# Substitutions in a minibinder against ribosomal protein bS16

The target is bS16, a protein of the bacterial small ribosomal subunit.

Target sequence: MSVTIRLKMLGTKNRPCYRVVALDSRKTRDGKSLENLGHYNPLAQPAHILLNEERVMEYLKVGAQPSETVRALLRQKGIRQNQISENGKTRRSSSDKGACPT

The binder is a helical design of 94 residues.

Starting sequence: SSEEEQEAFERQMDESFVQFKALLKTMKNGTPEERAEALRELVALMEQNPLTLLLMLVYMREFMEAMPDKSDPLYRELQRAAREQQARAERLAQ

Here is the predicted structure of the unmutated complex.
């Protein structure tokens, strides 16, 4: 199973609020999400990021691929991608991981 | 429909991050002319993507911390751009 972690926009373009979701790596219109992992509100004061860190880490350990925006959220929250990279992604960060995505 | 617009917006946001990181790679490996052009393109991306601006700044600051030579004029230019864009993000949040 190929899992991705992505943002899904809930608000409007001018007032976006985002849900962080795990879903099948195939792109679906209907949001066949496997799990809601949190939310991100960039307009909150301060910007509000809520993540289920345990579940996020569990998905990353089994090879889930965060989108670029989610990677940035993880870094902002201090979730250590290096620790997860040690488990399986360090050797694949350059080529094997990228063989599939379009 | 609005669902298609939201999906397109999310895709555009991720593509902007991919482009942003590629520009940082050019700034690491490019000629002086390529680096100057990449800096202008980085700033343009941040201006075009105000809702992801704070997250783009995370990547930029990590790139700056990883630069081997902080006396490089590029480091100072990135630092100034980061401060300007941070202030802009704070104004937009109001």
């Amino acid at each position: 199973m190929s899992v991705t972690i992505r943002l899904k926009m809930l608000g409007t373009k001018n007032r976006p609020c985002y849900r962080v979701v795990a879903l099948d790596s195939r792109k679906t219109r209907d949001g066949k999400s496997l799990e809601n992992l949190g939310h991100y509100n960039p307009l909150a004061q301060p910007a509000h990021i809520l993540l289920n860190e345990e579940r996020v880490m569990e998905y990353l350990k089994v090879g889930a691929q965060p989108s670029e925006t989610v990677r940035a959220l993880l870094r902002q929250k201090g979730i250590r991608q290096n620790q997860i990279s040690e488990n399986g992604k360090t050797r694949r960060s350059s080529s094997d991981k990228g063989a599939c995505p379009t | 429909s609005s669902e298609e617009e939201q999906e397109a917006f999310e895709r555009q946001m991720d593509e902007s991050f991919v482009q942003f990181k590629a520009l940082l790679k050019t700034m690491k490996n490019g000629t002086p002319e390529e680096r100057a052009e990449a800096l202008r393109e980085l700033v343009a991306l941040m201006e075009q993507n105000p809702l992801t601006l704070l997250l783009m700044l995370v990547y930029m600051r990590e790139f700056m911390e990883a630069m081997p030579d902080k006396s490089d004029p590029l480091y100072r230019e990135l630092q100034r751009a980061a401060r300007e864009q941070q202030a802009r993000a704070e104004r937009l949040a109001q």

The target site combines a helix spanning Glu68 to Gln76, strand residues including Arg6, Met9, Tyr18 and Tyr40, and neighboring loops, notably Pro42 to Ala47. All structures and outcomes here are computed, with none measured in an assay. Each mutant is compared with the parent sequence, the best design up to that point.

## 1. Tyr59 to Gln

Binder Tyr59 lies in helix 3, with unknown contacts because the starting design cannot be placed reliably on the target. Our model suggests that Gln here has little effect on recognition. The mutant's placement is equally uncertain.

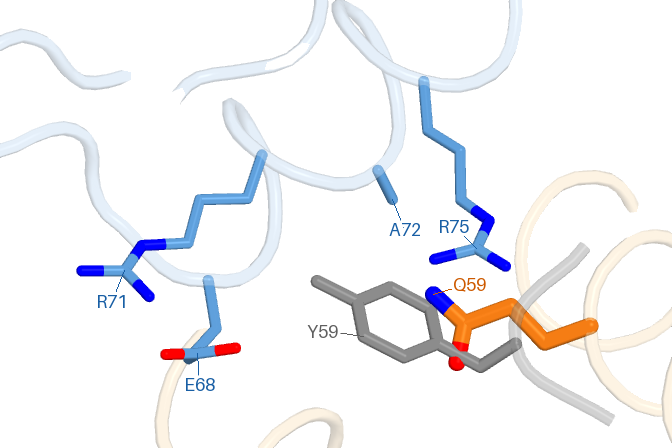
Tyr59 to Gln near target Glu68, Arg71, Ala72 and Arg75, with the old side chain gray, the new one orange and target residues blue. In every panel, a dashed line is a polar contact in that particular model; some don't hold up in repeat predictions, and the text doesn't count them.

## 2. Ser2 to Glu

This substitution adds a negative charge at the start of binder helix 1. Predicted affinity is similar to that of the parent sequence. Neither form has a dependable binding geometry.

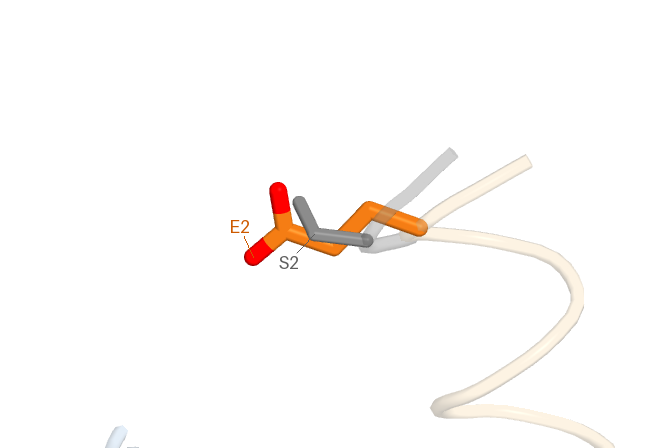
Ser2 to Glu, with no target residue near enough to be shown.

## 3. Glu62 to Asp

Asp shortens binder Glu62, in helix 3, while keeping its charge. The computed verdict is neutral. The complex remains too uncertain to assign contacts.

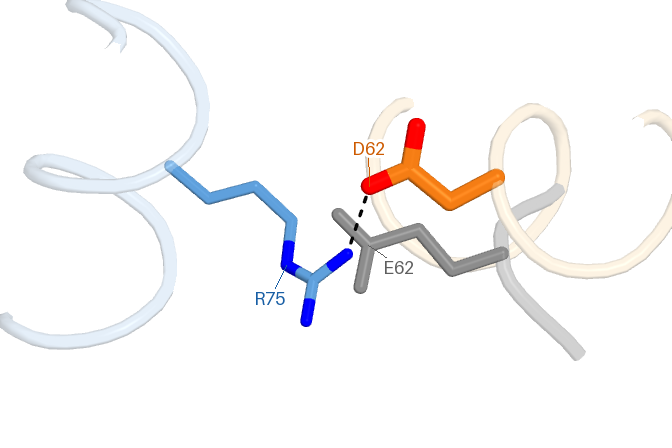
Glu62 to Asp beside target Arg75.

## 4. Glu10 to Arg and Val18 to Ile

These substitutions reverse a charge and enlarge a branched side chain in binder helix 1. Against the target, this form is predicted to perform worse than the parent sequence. No reliable interface emerges, and the effects of the two substitutions cannot be separated.

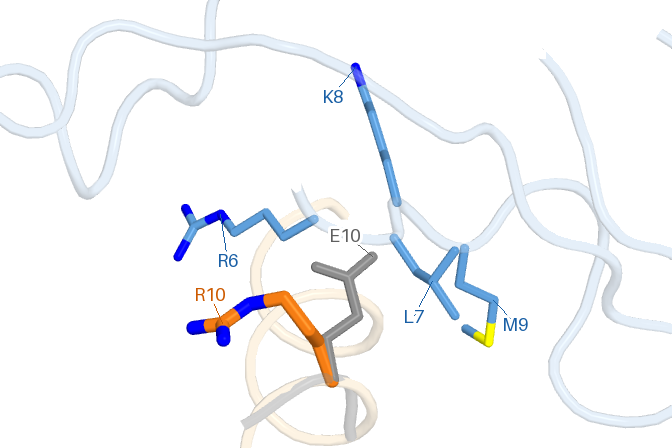
Glu10 to Arg near target Arg6, Leu7, Lys8 and Met9.

## 5. Glu62 to Trp

A bulky aromatic side chain replaces the acid at binder position 62. This likely disfavors complex formation. Contacts remain undefined, but the tolerance of Asp suggests that lost charge or added bulk is responsible.

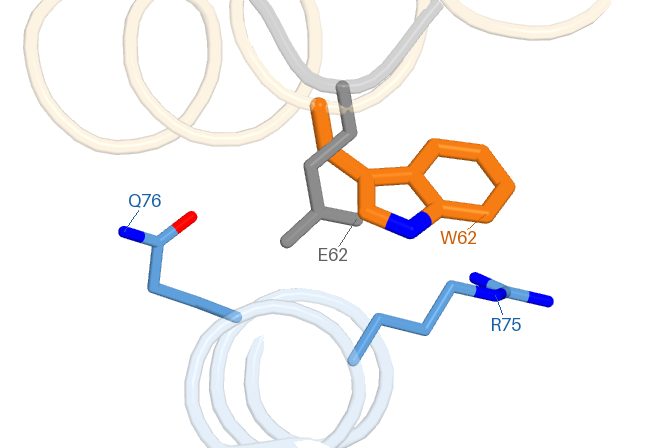
Glu62 to Trp near target Arg75 and Gln76, with the old binder superimposed on the new pose.

## 6. Gln6 to Tyr

Binder Gln6, in helix 1, exchanges its amide for an aromatic ring. Modelling suggests that recognition of the target is essentially unchanged. The binder still has no settled position.

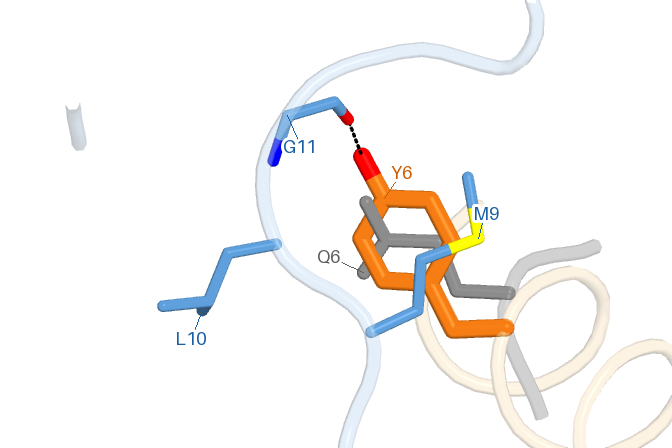
Gln6 to Tyr near target Met9, Leu10 and Gly11.

## 7. Glu62 to Gln

Gln preserves the approximate size of binder Glu62 but removes its charge. The mutant's predicted affinity is lower than that of the parent sequence. Although no contacts can be trusted, both uncharged replacements lose ground while Asp does not, suggesting that negative charge matters here.

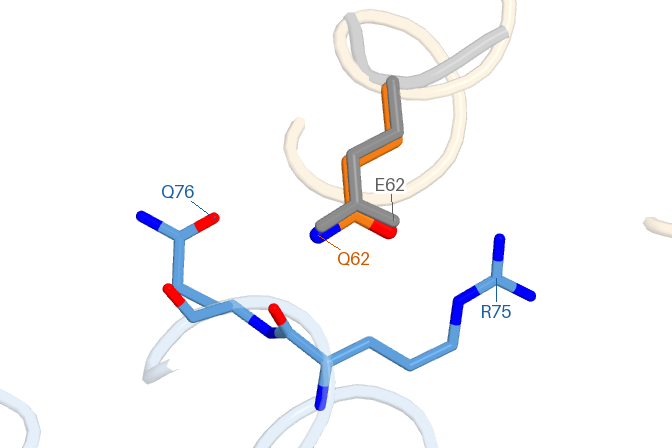
Glu62 to Gln near target Arg75 and Gln76, with the old binder overlaid on the new pose.

## 8. Leu54 to Asn

Binder Leu54, a hydrophobic helix 3 residue with no assignable contacts, becomes a polar amide. The computed verdict is a gain, and this mutant becomes the parent sequence.

The binder now adopts a well-defined position, in which Asn54 hydrogen bonds to target Tyr40 and rests against target Ala47. Leucine's side chain cannot form hydrogen bonds, so the amide plausibly helps orient helix 3 on this surface.

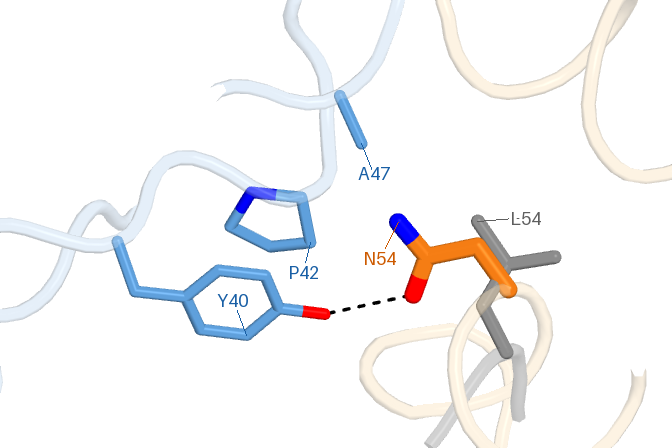
Leu54 to Asn among target Tyr40, Pro42 and Ala47.

## 9. Glu90 to Leu

Binder Glu90, in helix 4, only grazes target Gln45. The Leu form is predicted to perform on a par with the parent sequence and is not retained. Leu90 lies against target Gln45 and binder Val58 meets target Arg75, while binder Ala93 loses target Leu43. These changes may offset one another.

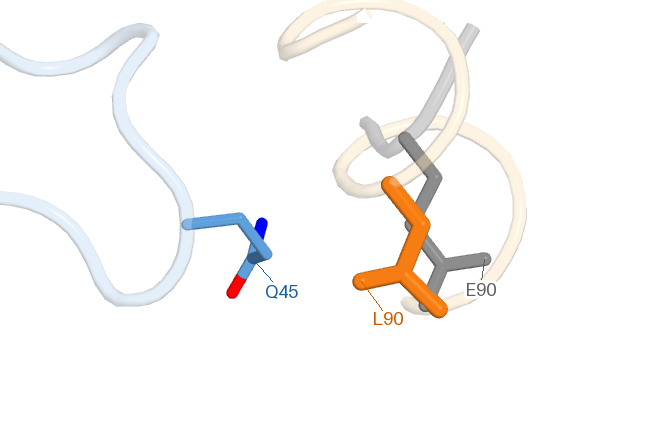
Glu90 to Leu beside target Gln45.

## 10. Tyr59 to Asp

In the current parent sequence, binder Tyr59 lies against target Ala72 and Arg75. Replacing it with Asp likely disfavors complex formation.

Asp59 forms a salt bridge with target Arg75 but gives up the ring's packing. Contacts also shift along binder helix 1: Glu10 gains a hydrogen bond to the target Met9 backbone, Asp14 loses its contacts with target Glu68, and Lys21 approaches the like charge of target Arg75. The new salt bridge apparently cannot repay the lost packing and possible repulsion.

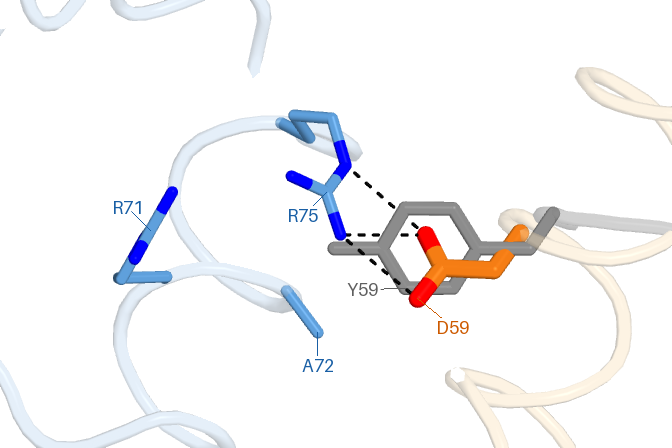
Tyr59 to Asp near target Arg71, Ala72 and Arg75.

## 11. Glu10 to Asp

Binder Glu10 forms a salt bridge with target Arg6 and contacts target Leu7. Our model suggests that shortening it to Asp leaves recognition about the same, so Glu stays. Asp10 scarcely reaches either partner, while binder Phe17 gains contact with target Glu68 and binder Leu51 loses target Leu43. The salt bridge appears dispensable in this setting.

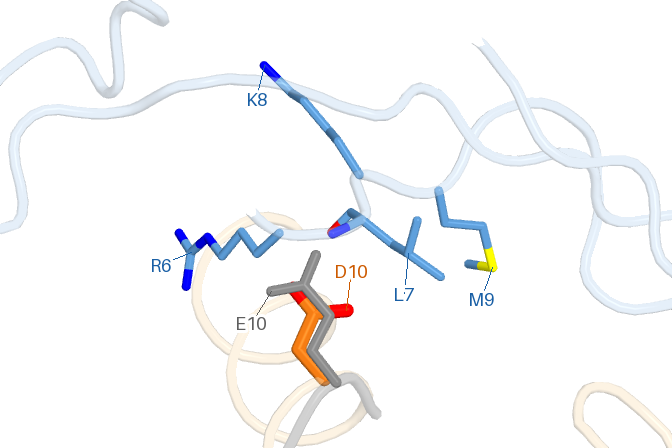
Glu10 to Asp near target Arg6, Leu7, Lys8 and Met9.

## 12. Asp14 to Ala and Tyr59 to Gln

Binder Asp14, in helix 1, hydrogen bonds to the backbone of target Glu68 and Thr69 and to the latter's side chain. Binder Tyr59 covers target Ala72 and Arg75. The double mutant's predicted affinity is far lower than that of the parent sequence.

The complex is no longer well defined. Ala cannot reproduce the carboxylate's hydrogen bonds at the start of the target helix, which is one plausible cause. Tyr59 to Gln may also contribute, since its earlier neutral result comes from a binder that already lacks a defined interface.

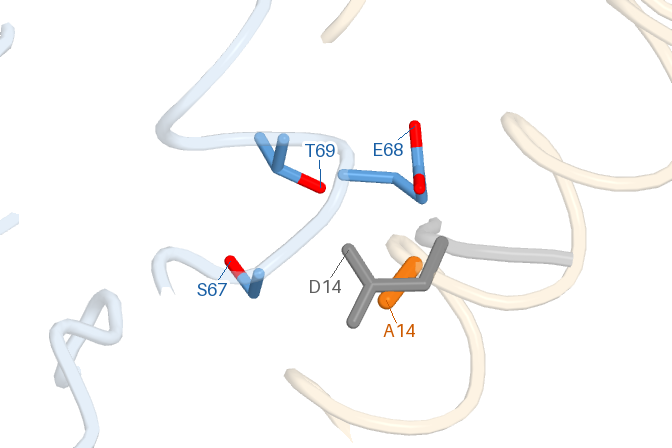
Asp14 to Ala near target Ser67, Glu68 and Thr69.

## 13. Glu3 to His

Binder Glu3, early in helix 1, makes only marginal contact with target Gly31. The computed verdict on His is neutral, and the parent sequence stands. His3 just brushes target Asp30, consistent with a peripheral position, and binder Met13 meets target Tyr18 without evident benefit.

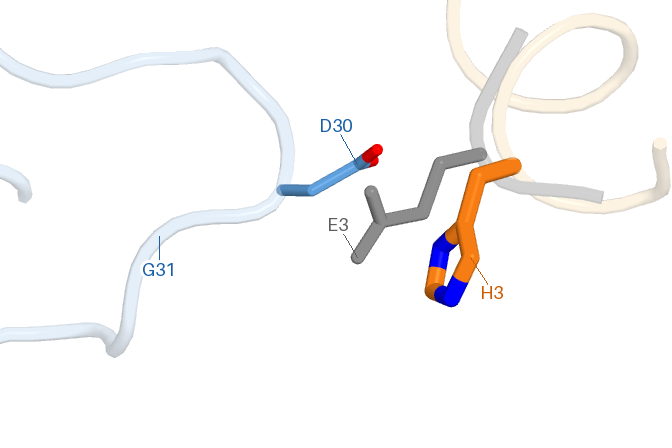
Glu3 to His near target Asp30 and Gly31.

## 14. Leu55 to Ala

Binder Leu55, in helix 3, nestles among target Tyr40, Ala72 and Leu73. The Ala form is expected to perform worse against the target than the parent sequence. Its placement becomes unreliable, probably because a methyl group is too small to cover this hydrophobic patch.

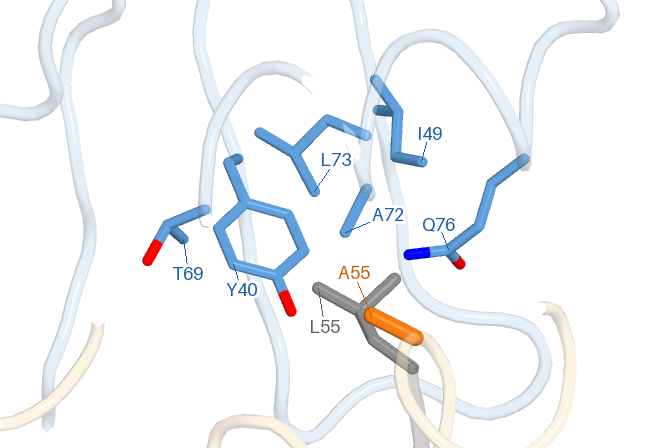
Leu55 to Ala among target Tyr40, Ile49, Thr69, Ala72, Leu73 and Gln76.

## 15. Lys21 to Asp

Binder Lys21, in helix 1, forms a salt bridge with target Glu68. Substituting Asp is predicted to disfavor complex formation strongly. No dependable interface remains. The reversal presumably replaces an attractive pair with two acids that repel each other.

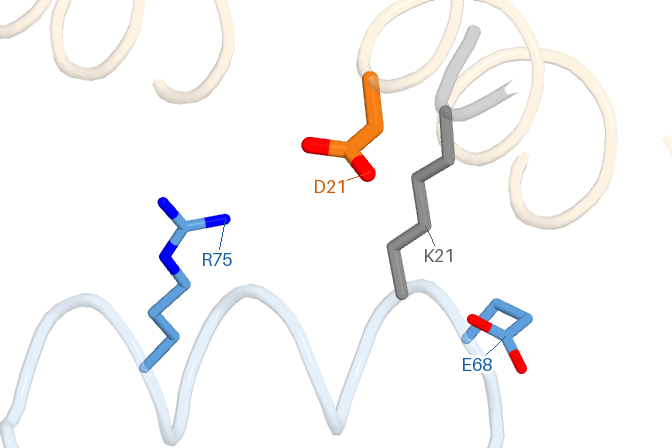
Lys21 to Asp near target Glu68 and Arg75.

## 16. Phe9 to Met

Binder Phe9, in helix 1, rests on target Tyr18. Our model suggests that Met here enhances recognition of the target, and the substitution joins Asn54 in the parent sequence.

Binder Met9 contacts the target's own Met9, binder Met13 takes over at target Tyr18, and binder Glu10 hydrogen bonds to the target Met9 backbone. Binder Asp14 loses its bond to the target Glu68 backbone, and binder Ala93 leaves target Leu43. A flexible side chain may seat helix 1 more comfortably, although several of these shifts also occur in mutants that bring no gain.

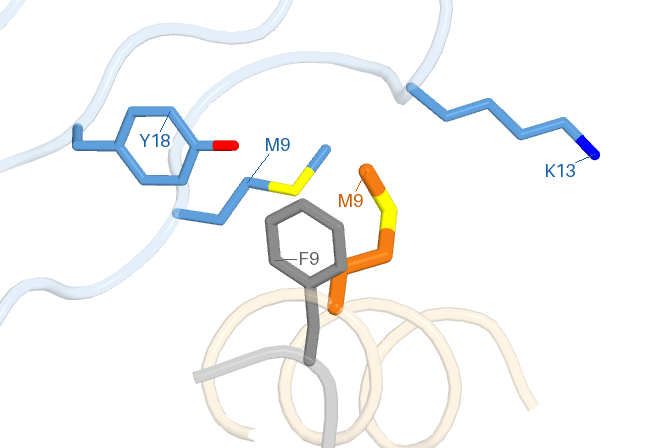
Phe9 to Met near target Met9, Lys13 and Tyr18.

## 17. Phe17 to Met and Val58 to Ala

Binder Phe17, in helix 1, lies against target Thr69 and Ala72, while binder Val58, in helix 3, contacts target Gln76. This mutant's predicted affinity is far higher than that of the parent sequence, and both substitutions are kept.

Met17 only skims target Glu68, Thr69 and Ala72, and Ala58 hardly reaches target Gln76. Meanwhile, the backbone of binder Asp14 gains a hydrogen bond to target Thr69. Reduced bulk may let the target helix settle better, but the contacts do not fully explain so large a gain, and neither substitution can be credited alone.

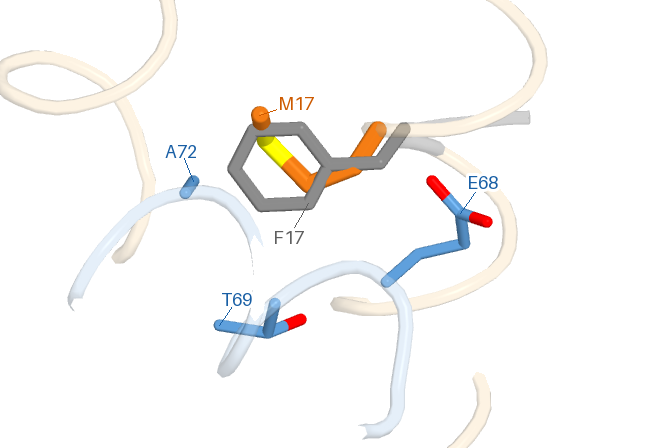
Phe17 to Met near target Glu68, Thr69 and Ala72.

## Final design and target preferences

Mutant 17 is the best design overall and is predicted to bind far better than the start. It carries Phe9 to Met, Phe17 to Met, Leu54 to Asn and Val58 to Ala.

Final sequence: SSEEEQEAMERQMDESMVQFKALLKTMKNGTPEERAEALRELVALMEQNPLTLNLMLAYMREFMEAMPDKSDPLYRELQRAAREQQARAERLAQ

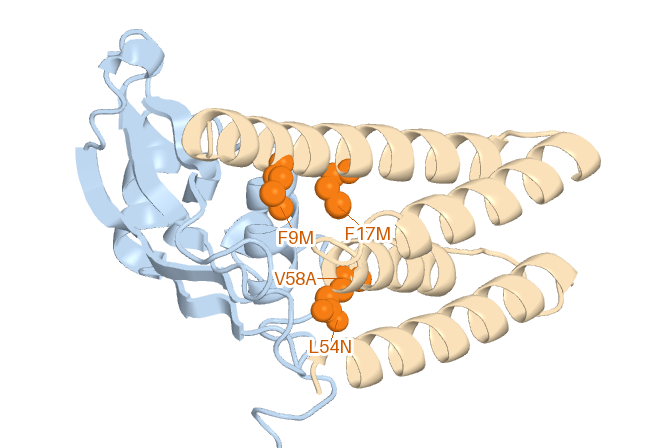
The final complex, with the target pale blue, the binder pale orange and side chains that differ from the start as orange spheres.

The predictions favor a hydrophobic center bordered by matched polar groups. In binder helix 3, this means a substantial nonpolar side chain at position 55 against target Tyr40, Ala72 and Leu73, Tyr59 against target Ala72 and Arg75, and an acid at position 62, which pairs with target Arg75 in the final complex. Position 54 favors Asn, whose hydrogen bond now goes to the target Pro42 backbone. Binder Leu51, not varied here, adds packing against target Pro16, Pro42 and Leu43.

In binder helix 1, the predictions favor flexible Met at position 9 and a positive charge at position 21 facing target Glu68. They also support keeping Asp14, which hydrogen bonds to target Ser67 and Thr69, and using the smaller Met17 together with Ala58 in helix 3, although both conclusions rest on double mutants. The changes they advise against are neutralizing binder Glu62, reversing the charge of Lys21, truncating Leu55, and trading the Tyr59 ring for a short acid.